# Nanobody design against a PIN domain protein

The target was a PIN domain-containing protein from a Flavobacteriales bacterium. Its site combined a helical face with neighbouring strands and loops, forming a largely hydrophobic surface with a few acidic residues.

Target sequence: MMRVLVDSDVVIAAMAGNEDQSASSTVVMNALSAGAFTGLTTPILLANIMYILGNKWRVSRKYQDRPRVARAMNSLLPMFTLLPVNMADFYASLASEFADLEDAVQHSAAVHAGNVDAILTCNVKDYRTASLP

Starting nanobody: QVQLVESGGGLVQAGGSLRLSCAASESIFRSVNMGWFRQAPGPEREFVATIRSSDGSTYYRNSVKGRFTISRDNAKNTVYLQMNNMKPEDTAVYYCAALAYAVVGRGGLPLYWGQGTQVTVSS

Structure prediction before any mutation:
């Protein structure tokens, strides 16, 4: 079964995105939920998802809709296996040619795992320097 | 529900031609790339051809280049595999697949599969 790192933008597009990327991301997330592939994530990607959803789903200018964010996260967490991220991943990110250093950390974590087959992302160009074994 | 329905399989003489069709659910057709895979006796389905929904670009397994052509009809939510100059080694169960949009890594990511259609090439 393929092991696939799912970028936060795919998850966010399925949960709260615009119509164009939402449809494609929804197809992917439904297939993941049905067991078509093994979904991988990182602590950084999960934190980013929580942050972005919390900014999109508010009860006021001051307060997030925390129960809504919590329901979304509780449905998402069981779908994924967590890849560890350590200090070596940050050093690798700083040495890389990635334009986005945070994306480089996720890529490094995937390389360290050694068994990641693909990365799903709404922005393939951000990963054009990526190398998976 | 997502459905991929293959048709057009059968028996063909070596050197002959066959065209496979795969009708896909309207709900997903424009949200996925489409592809054909095949499985001879053995553990793995092998890639045959893909076509991107965004620009219609095509990619082929080297052993079928020049003999096989993948195409799509957006009005009918259908993809085709035209197989010419068939060889006994093309004998397999052929599967239509819906592939994830925007994948980085080796090959496509199949999300949904058809039931498969048998293709047999006699010598």
């Amino acid at each position: 079964m393929m092991r696939v790192l799912v970028d936060s933008d795919v998850v966010i597009a399925a949960m709260a995105g615009n119509e164009d990327q939402s449809a494609s991301s929804t197809v992917v997330m439904n297939a993941l939920s049905a067991g078509a592939f093994t979904g991988l994530t990182t602590p950084i990607l999960l934190a980013n998802i929580m942050y972005i959803l919390g900014n999109k789903w508010r009860v006021s200018r001051k307060y997030q809709d925390r129960p809504r964010v919590a329901r979304a996260m509780n449905s998402l967490l069981p779908m994924f296996t967590l890849l560890p991220v350590n200090m070596a991943d940050f050093y690798a990110s700083l040495a890389s040619e990635f334009a986005d250093l945070e994306d480089a950390v996720q890529h490094s974590a995937a390389v360290h795992a050694g068994n990641v087959d693909a990365i799903l992302t709404c922005n393939v160009k951000d990963y054009r320097t990526a190398s998976l074994p | 529900q997502v459905q991929l329905v293959e048709s057009g399989g059968g028996l063909v003489q070596a050197g002959g031609s066959l065209r496979l069709s795969c009708a896909a659910s309207e709900s997903i057709f424009r949200s996925v790339n489409m592809g054909w895979f095949r499985q001879a006796p053995g553990p793995e389905r092998e890639f045959v051809a893909t076509i991107r929904s965004s620009d219609g670009s095509t990619y082929y397994r080297n052993s079928v280049k020049g003999r096989f052509t993948i195409s799509r009809d957006n009005a009918k939510n259908t993809v085709y595999l035209q197989m010419n100059n068939m060889k006994p080694e093309d004998t397999a169960v052929y599967y239509c697949a819906a592939l994830a949009y925007a994948v980085v890594g080796r090959g496509g990511l199949p999300l949904y599969w058809g039931q498969g259609t048998q293709v047999t090439v006699s010598s």

None of these binders was made or assayed, so all structures and outcomes are predictions. Numbering is sequential along each chain and follows no antibody scheme. Mutated positions always belong to the binder, and the residues they contact to the target. Each candidate was built from and compared with the baseline, the best design so far.

1. Y101R, A102L and V104I changed CDR3. Tyr101 had rested on target Ser24, and Ala102 had formed a backbone hydrogen bond with Thr121. Val104 had bonded similarly to Ile119 while touching Val124 and Tyr127. The candidate ranked better and became the baseline. Both bonds survived, Leu102 added Ser24 and Cys122, and Ile104 added Thr121, whereas Arg101 only grazed Ser24. The larger aliphatic side chains probably filled spare room.

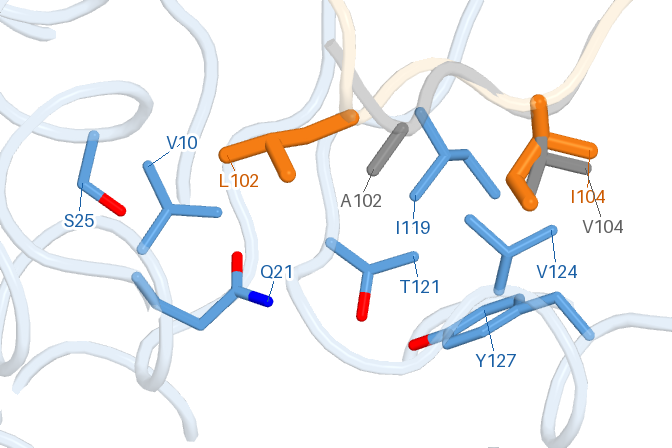
V104I and A102L near target Ile119, Thr121, Val124 and Tyr127, with old side chains gray, new ones orange and target residues blue. These views use one predicted model apiece and draw its polar contacts as dashes; only those that persist from model to model count as bonds in the text.

2. S31P, V103T and L109I altered CDR1's contact with target Ala23, Val103's with Leu120, and Leu109's with Met2, Val4, Phe37 and Leu120. The combination was predicted to impair binding. Pro31 gained Ser24 and Val27, Ile109 gained Ala118 and Thr103 kept Leu120, but binder Ile104 lost Thr121. A hydroxyl against leucine may have been costly, though the contacts offer no clear explanation.

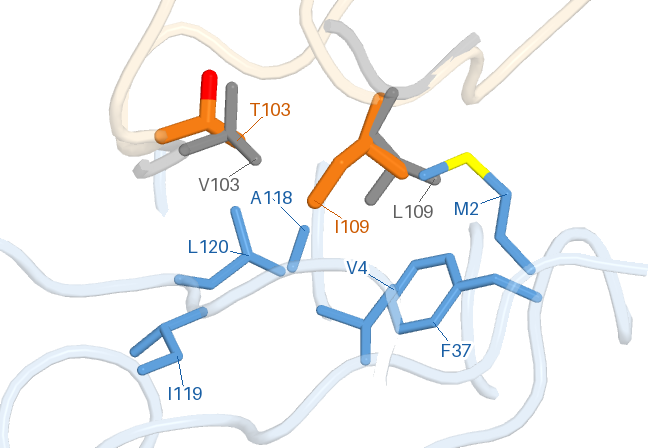
L109I and V103T beside target Met2, Val4, Phe37 and Leu120.

3. L102I and G108T replaced the leucine touching target Ser24, Cys122 and Thr121, and a glycine skimming Met2. The modelled interface improved, and both were carried forward. Ile102 lay against Thr121, Cys122 and Val124 without the backbone bond, while Thr108 stayed peripheral. Binder Ser31 gained Ser24, although Val103 and Ile104 lost some packing. The rearranged loop may have fitted better overall.

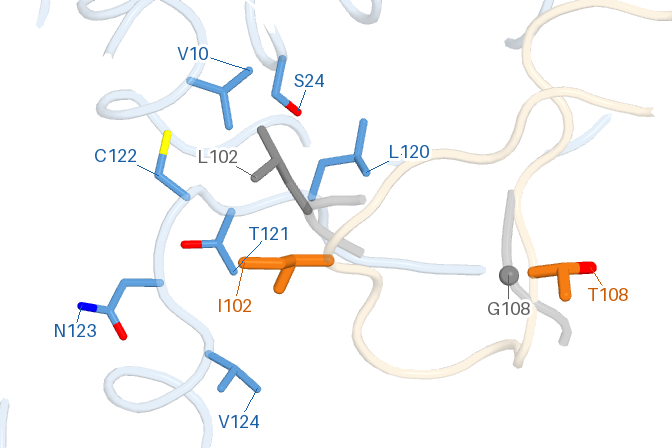
L102I and G108T with target Thr121, Cys122 and Val124.

4. R101N, V103L, P110G and L111H changed three residues in only glancing contact, plus Leu111, which sat against target Val28, Ala31 and Phe37. The candidate ranked far worse. No reliable binding mode emerged. A polar histidine in that hydrophobic patch was a plausible cause, as was added flexibility from glycine.

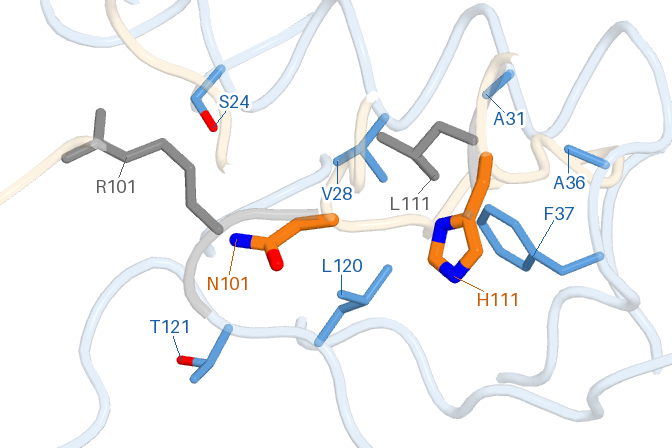
L111H and R101N laid onto the baseline pose, near target Ser24, Val28, Ala31 and Phe37.

5. I28W, R106K and L109W came next. Ile28 had touched target Val27, Arg106 had met Met2 and Asp117, and Leu109 had occupied the patch around Val4 and Phe37. The set was predicted to be strongly deleterious. The nanobody could not be placed with confidence, perhaps because tryptophan was too bulky at one or both positions.

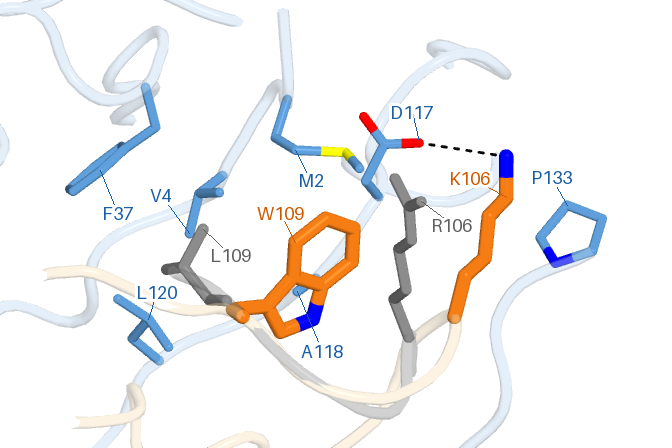
L109W and R106K with target Met2, Val4, Phe37 and Asp117.

6. V32P, I102L, V103A and T108Y spanned both loops. Val32 had touched target Val27, and Ile102 had touched Thr121, Cys122 and Val124; the other two made only marginal contacts. The candidate ranked better and became the baseline. Ala103 now formed a backbone hydrogen bond with Ile119 and lay against Val124 and Tyr127. Leu102 moved to Ala118, and binder Ile104 gained packing against Ile119 and Ala130. Pro32 met Ser24 and Val28, while Tyr108 found no stable partner. Elsewhere in CDR1, Arg30 gained Ala23 as Ile28 and Ser31 lost contacts. CDR3 had apparently shifted along the target strand, possibly helped by the smaller alanine, though no mutation was isolated.

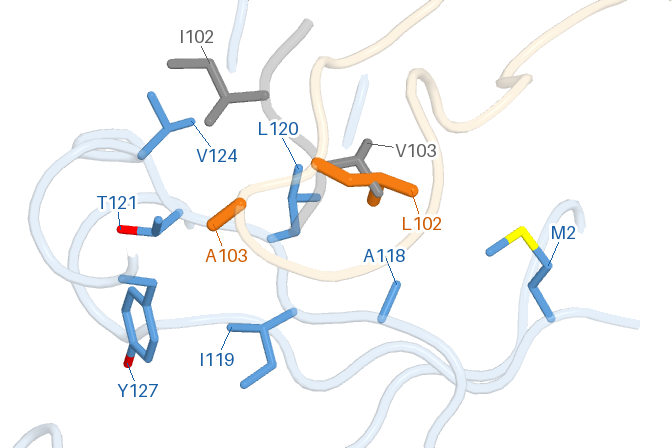
I102L and V103A beside target Ala118, Ile119, Val124 and Tyr127.

7. R30S and A103V replaced an arginine salt-bridged to target Asp20 and the alanine paired with Ile119. The modelled interface deteriorated. Ser30 retained only Ala23, while Val103 kept alanine's contacts and added Thr121. Losing the charge pair seemed the likelier cause.

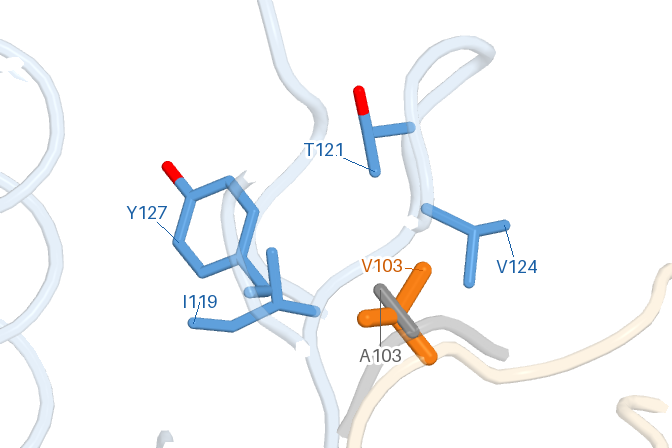
A103V among target Ile119, Thr121, Val124 and Tyr127.

8. S27Y, A103G and I104L changed a serine brushing target Val27 and both residues hydrogen-bonded to Ile119. Ala103 had also touched Val124 and Tyr127, and Ile104 had touched Tyr127, Ala130, Ser131 and Leu132. The mutations were predicted to impair binding severely. Tyr27 packed against Val27 and hydrogen-bonded to Asn30, and both backbone bonds persisted, but Gly103 lost its packing and Leu104 lost Tyr127. Backbone pairing probably needed side-chain support, and glycine may also have loosened the loop.

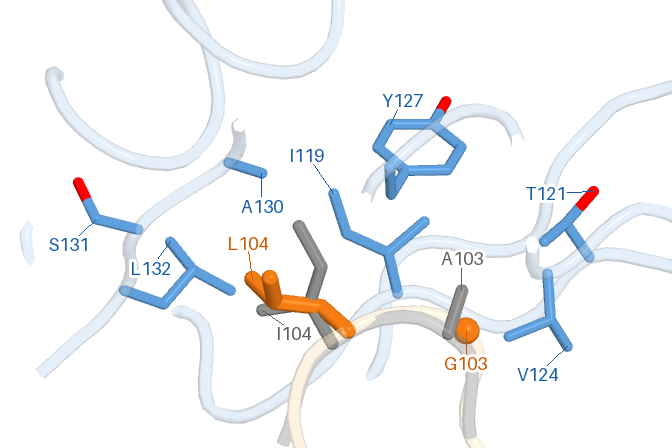
I104L and A103G near target Ile119, Val124, Tyr127 and Leu132.

9. S31N, R101F, I104G and L109I were combined. Ser31 had been marginal, Arg101 had leaned on target Val124, Ile104 had reached from Ile119 to Leu132, and Leu109 had touched Met2, Val4 and Phe37. This candidate ranked far worse. Its placement was uncertain, and removing the well-packed Ile104 side chain was one likely contributor.

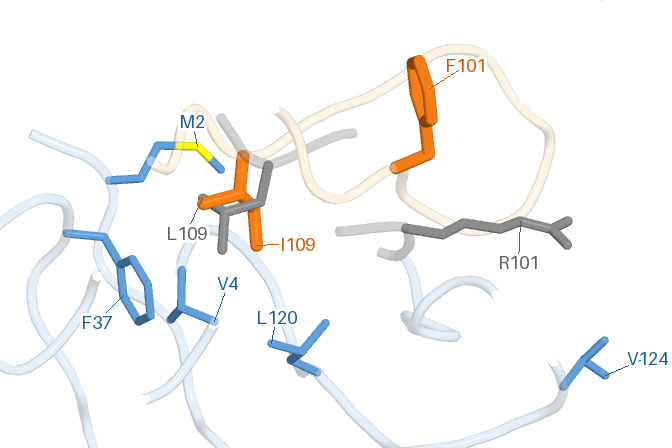
L109I and R101F with target Met2, Val4, Phe37 and Val124.

10. R30L, A103G, I104L and L111F affected the salt bridge to target Asp20, the pair along Ile119, and the leucine on Val28, Ala31 and Phe37. The predicted effect was strongly deleterious. No dependable complex was obtained. Two mutations were shared with candidate 8, but the lost charge or larger ring could also have mattered.

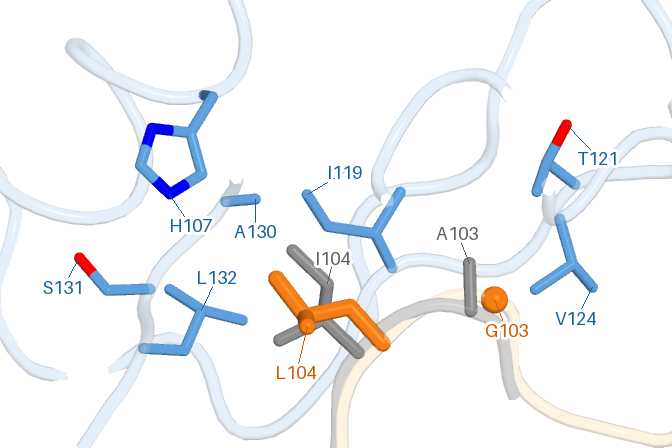
I104L and A103G beside target Ile119, Val124, Ala130 and Leu132.

11. S31A, L102G, L109Y and L111F changed a peripheral serine, the leucine on target Ala118, and both leucines on Phe37. The modelled interface deteriorated sharply. The binding mode was unresolved; two aromatic rings may have crowded a surface that accommodated leucines.

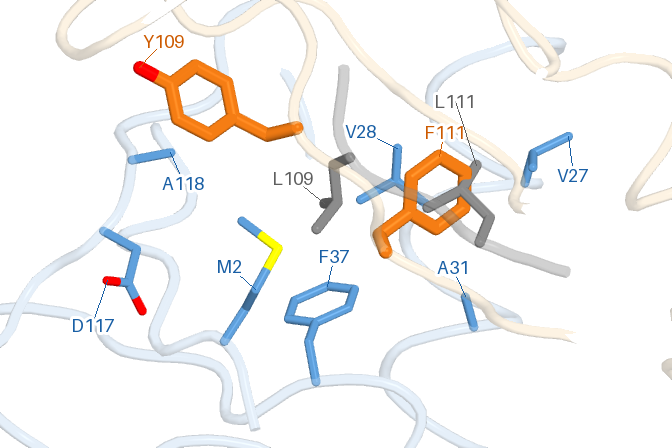
L111F and L109Y near target Met2, Val28, Ala31 and Phe37.

12. R30K, S31T, L111I and Y112W each preserved side-chain class. Arg30 had paired with target Asp20, Ser31 had grazed Ser24 and Val27, and Leu111 had sat by Phe37. Tyr112 had touched Val27 and Ala31, hydrogen-bonding to the latter's backbone. The candidate ranked far worse. It had no trustworthy pose, suggesting that exact shape or hydrogen-bond geometry mattered somewhere in this set.

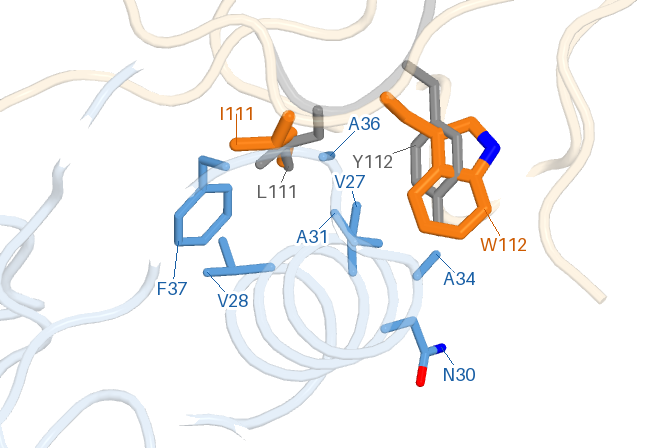
L111I and Y112W with target Val27, Val28, Ala31 and Phe37.

13. R30V and R101L replaced the arginines contacting target Asp20 and Val124, respectively. The pair was predicted to impair binding greatly. Val30 kept Ala23 without the salt bridge, and Leu101 left Val124, merely brushing Leu120. As in candidate 7, the lost charge pair probably contributed, and position 101 may have needed arginine's reach.

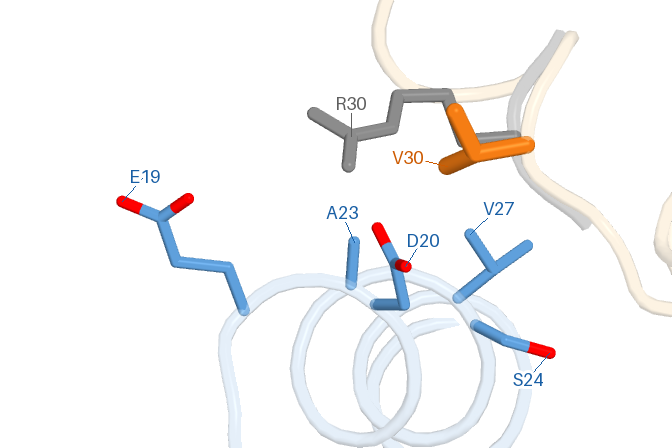
R30V near target Asp20, Ala23 and Ser24.

14. P32L, A100F, A103W and Y112L followed. Pro32 had rested on target Ser24 and Val28, Ala100 had skimmed Val28 and Leu120, Ala103 had faced Val124 and Tyr127, and Tyr112 had bonded to Ala31. The set was predicted to be highly deleterious. The model settled on no clear arrangement, possibly because large rings could not fit where the alanines had been.

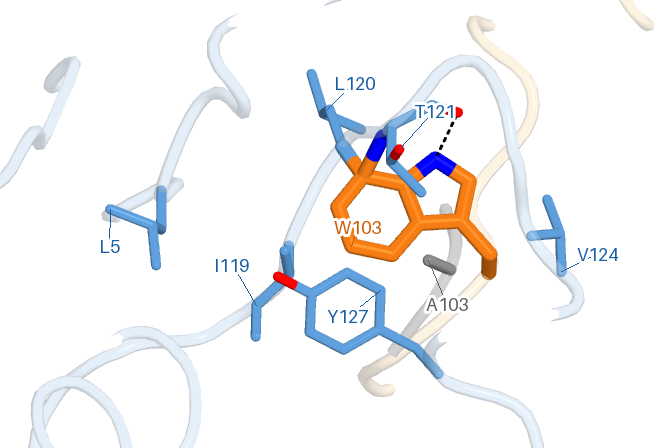
A103W among target Ile119, Thr121, Val124 and Tyr127.

15. P32L, R101W, L102T and L109M altered the proline on target Ser24 and Val28, the arginine on Val124, and the leucines on Ala118 and Phe37. The candidate ranked far worse. Without a credible pose, the contacts could not explain why.

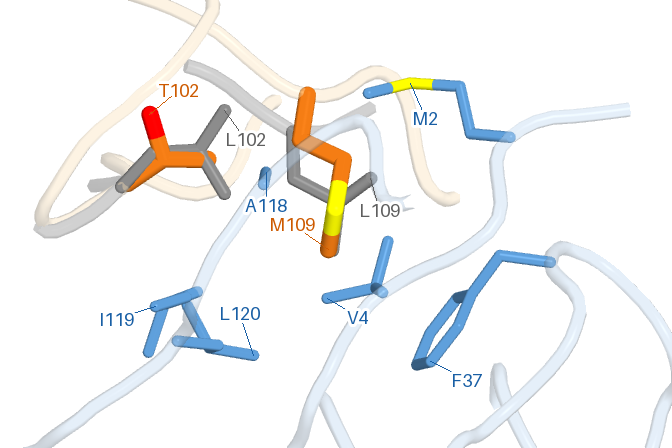
L109M and L102T beside target Met2, Val4, Phe37 and Ala118.

16. I104G, L109I and L111V changed the isoleucine between target Ile119 and Leu132 and both leucines on Phe37. The modelled interface deteriorated severely. No orientation was well supported, plausibly because hydrophobic packing had been reduced at two patches at once.

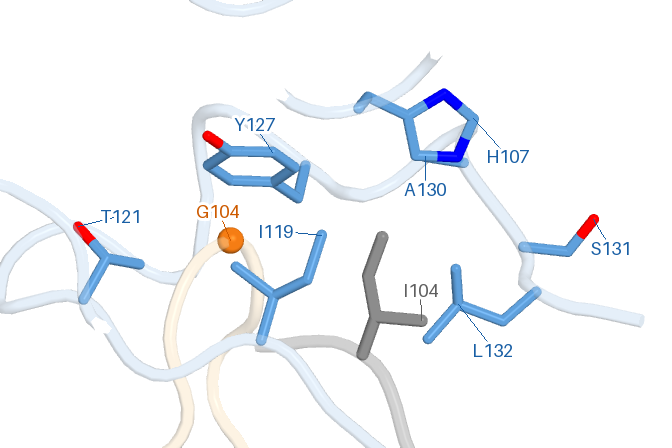
I104G laid onto the baseline pose, near target Ile119, Tyr127, Ala130 and Leu132.

Candidate 6 was the best design overall, ranking far better than the start, with a confidently predicted interface. Its net mutations were V32P, Y101R, A102L, V103A, V104I and G108Y.

Final sequence: QVQLVESGGGLVQAGGSLRLSCAASESIFRSPNMGWFRQAPGPEREFVATIRSSDGSTYYRNSVKGRFTISRDNAKNTVYLQMNNMKPEDTAVYYCAALARLAIGRGYLPLYWGQGTQVTVSS

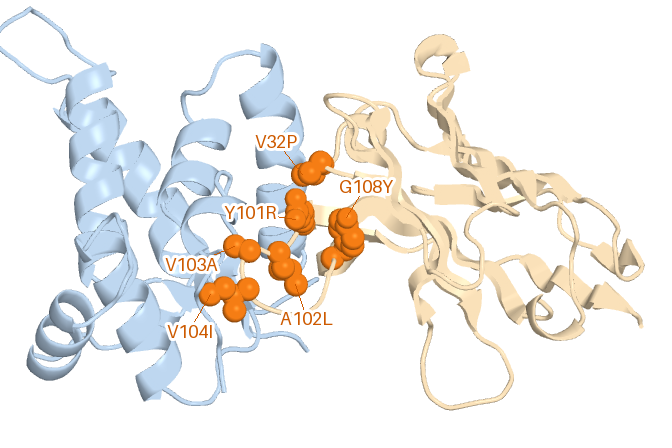
The final complex, with the target pale blue, the binder pale orange and side chains that differ from the start as orange spheres.

The predictions favor a CDR3 that pairs its backbone with target Ile119 through positions 103 and 104. They favor a small alanine at 103 against target Val124 and Tyr127, and isoleucine at 104 reaching Tyr127 and Leu132. Binder Arg101 and Leu102 flank this pair, leucines at 109 and 111 cover the hydrophobic patch around target Phe37, and Tyr112 hydrogen-bonds to target Ala31. In CDR1, the favored residues are arginine at 30, opposite target Asp20, and a compact proline at 32 against the helix.

The predictions argue against removing that arginine, putting glycine at 102 to 104, or placing aromatic rings at 103, 109 or 111. Because every candidate carried several mutations, these individual preferences remain inferences.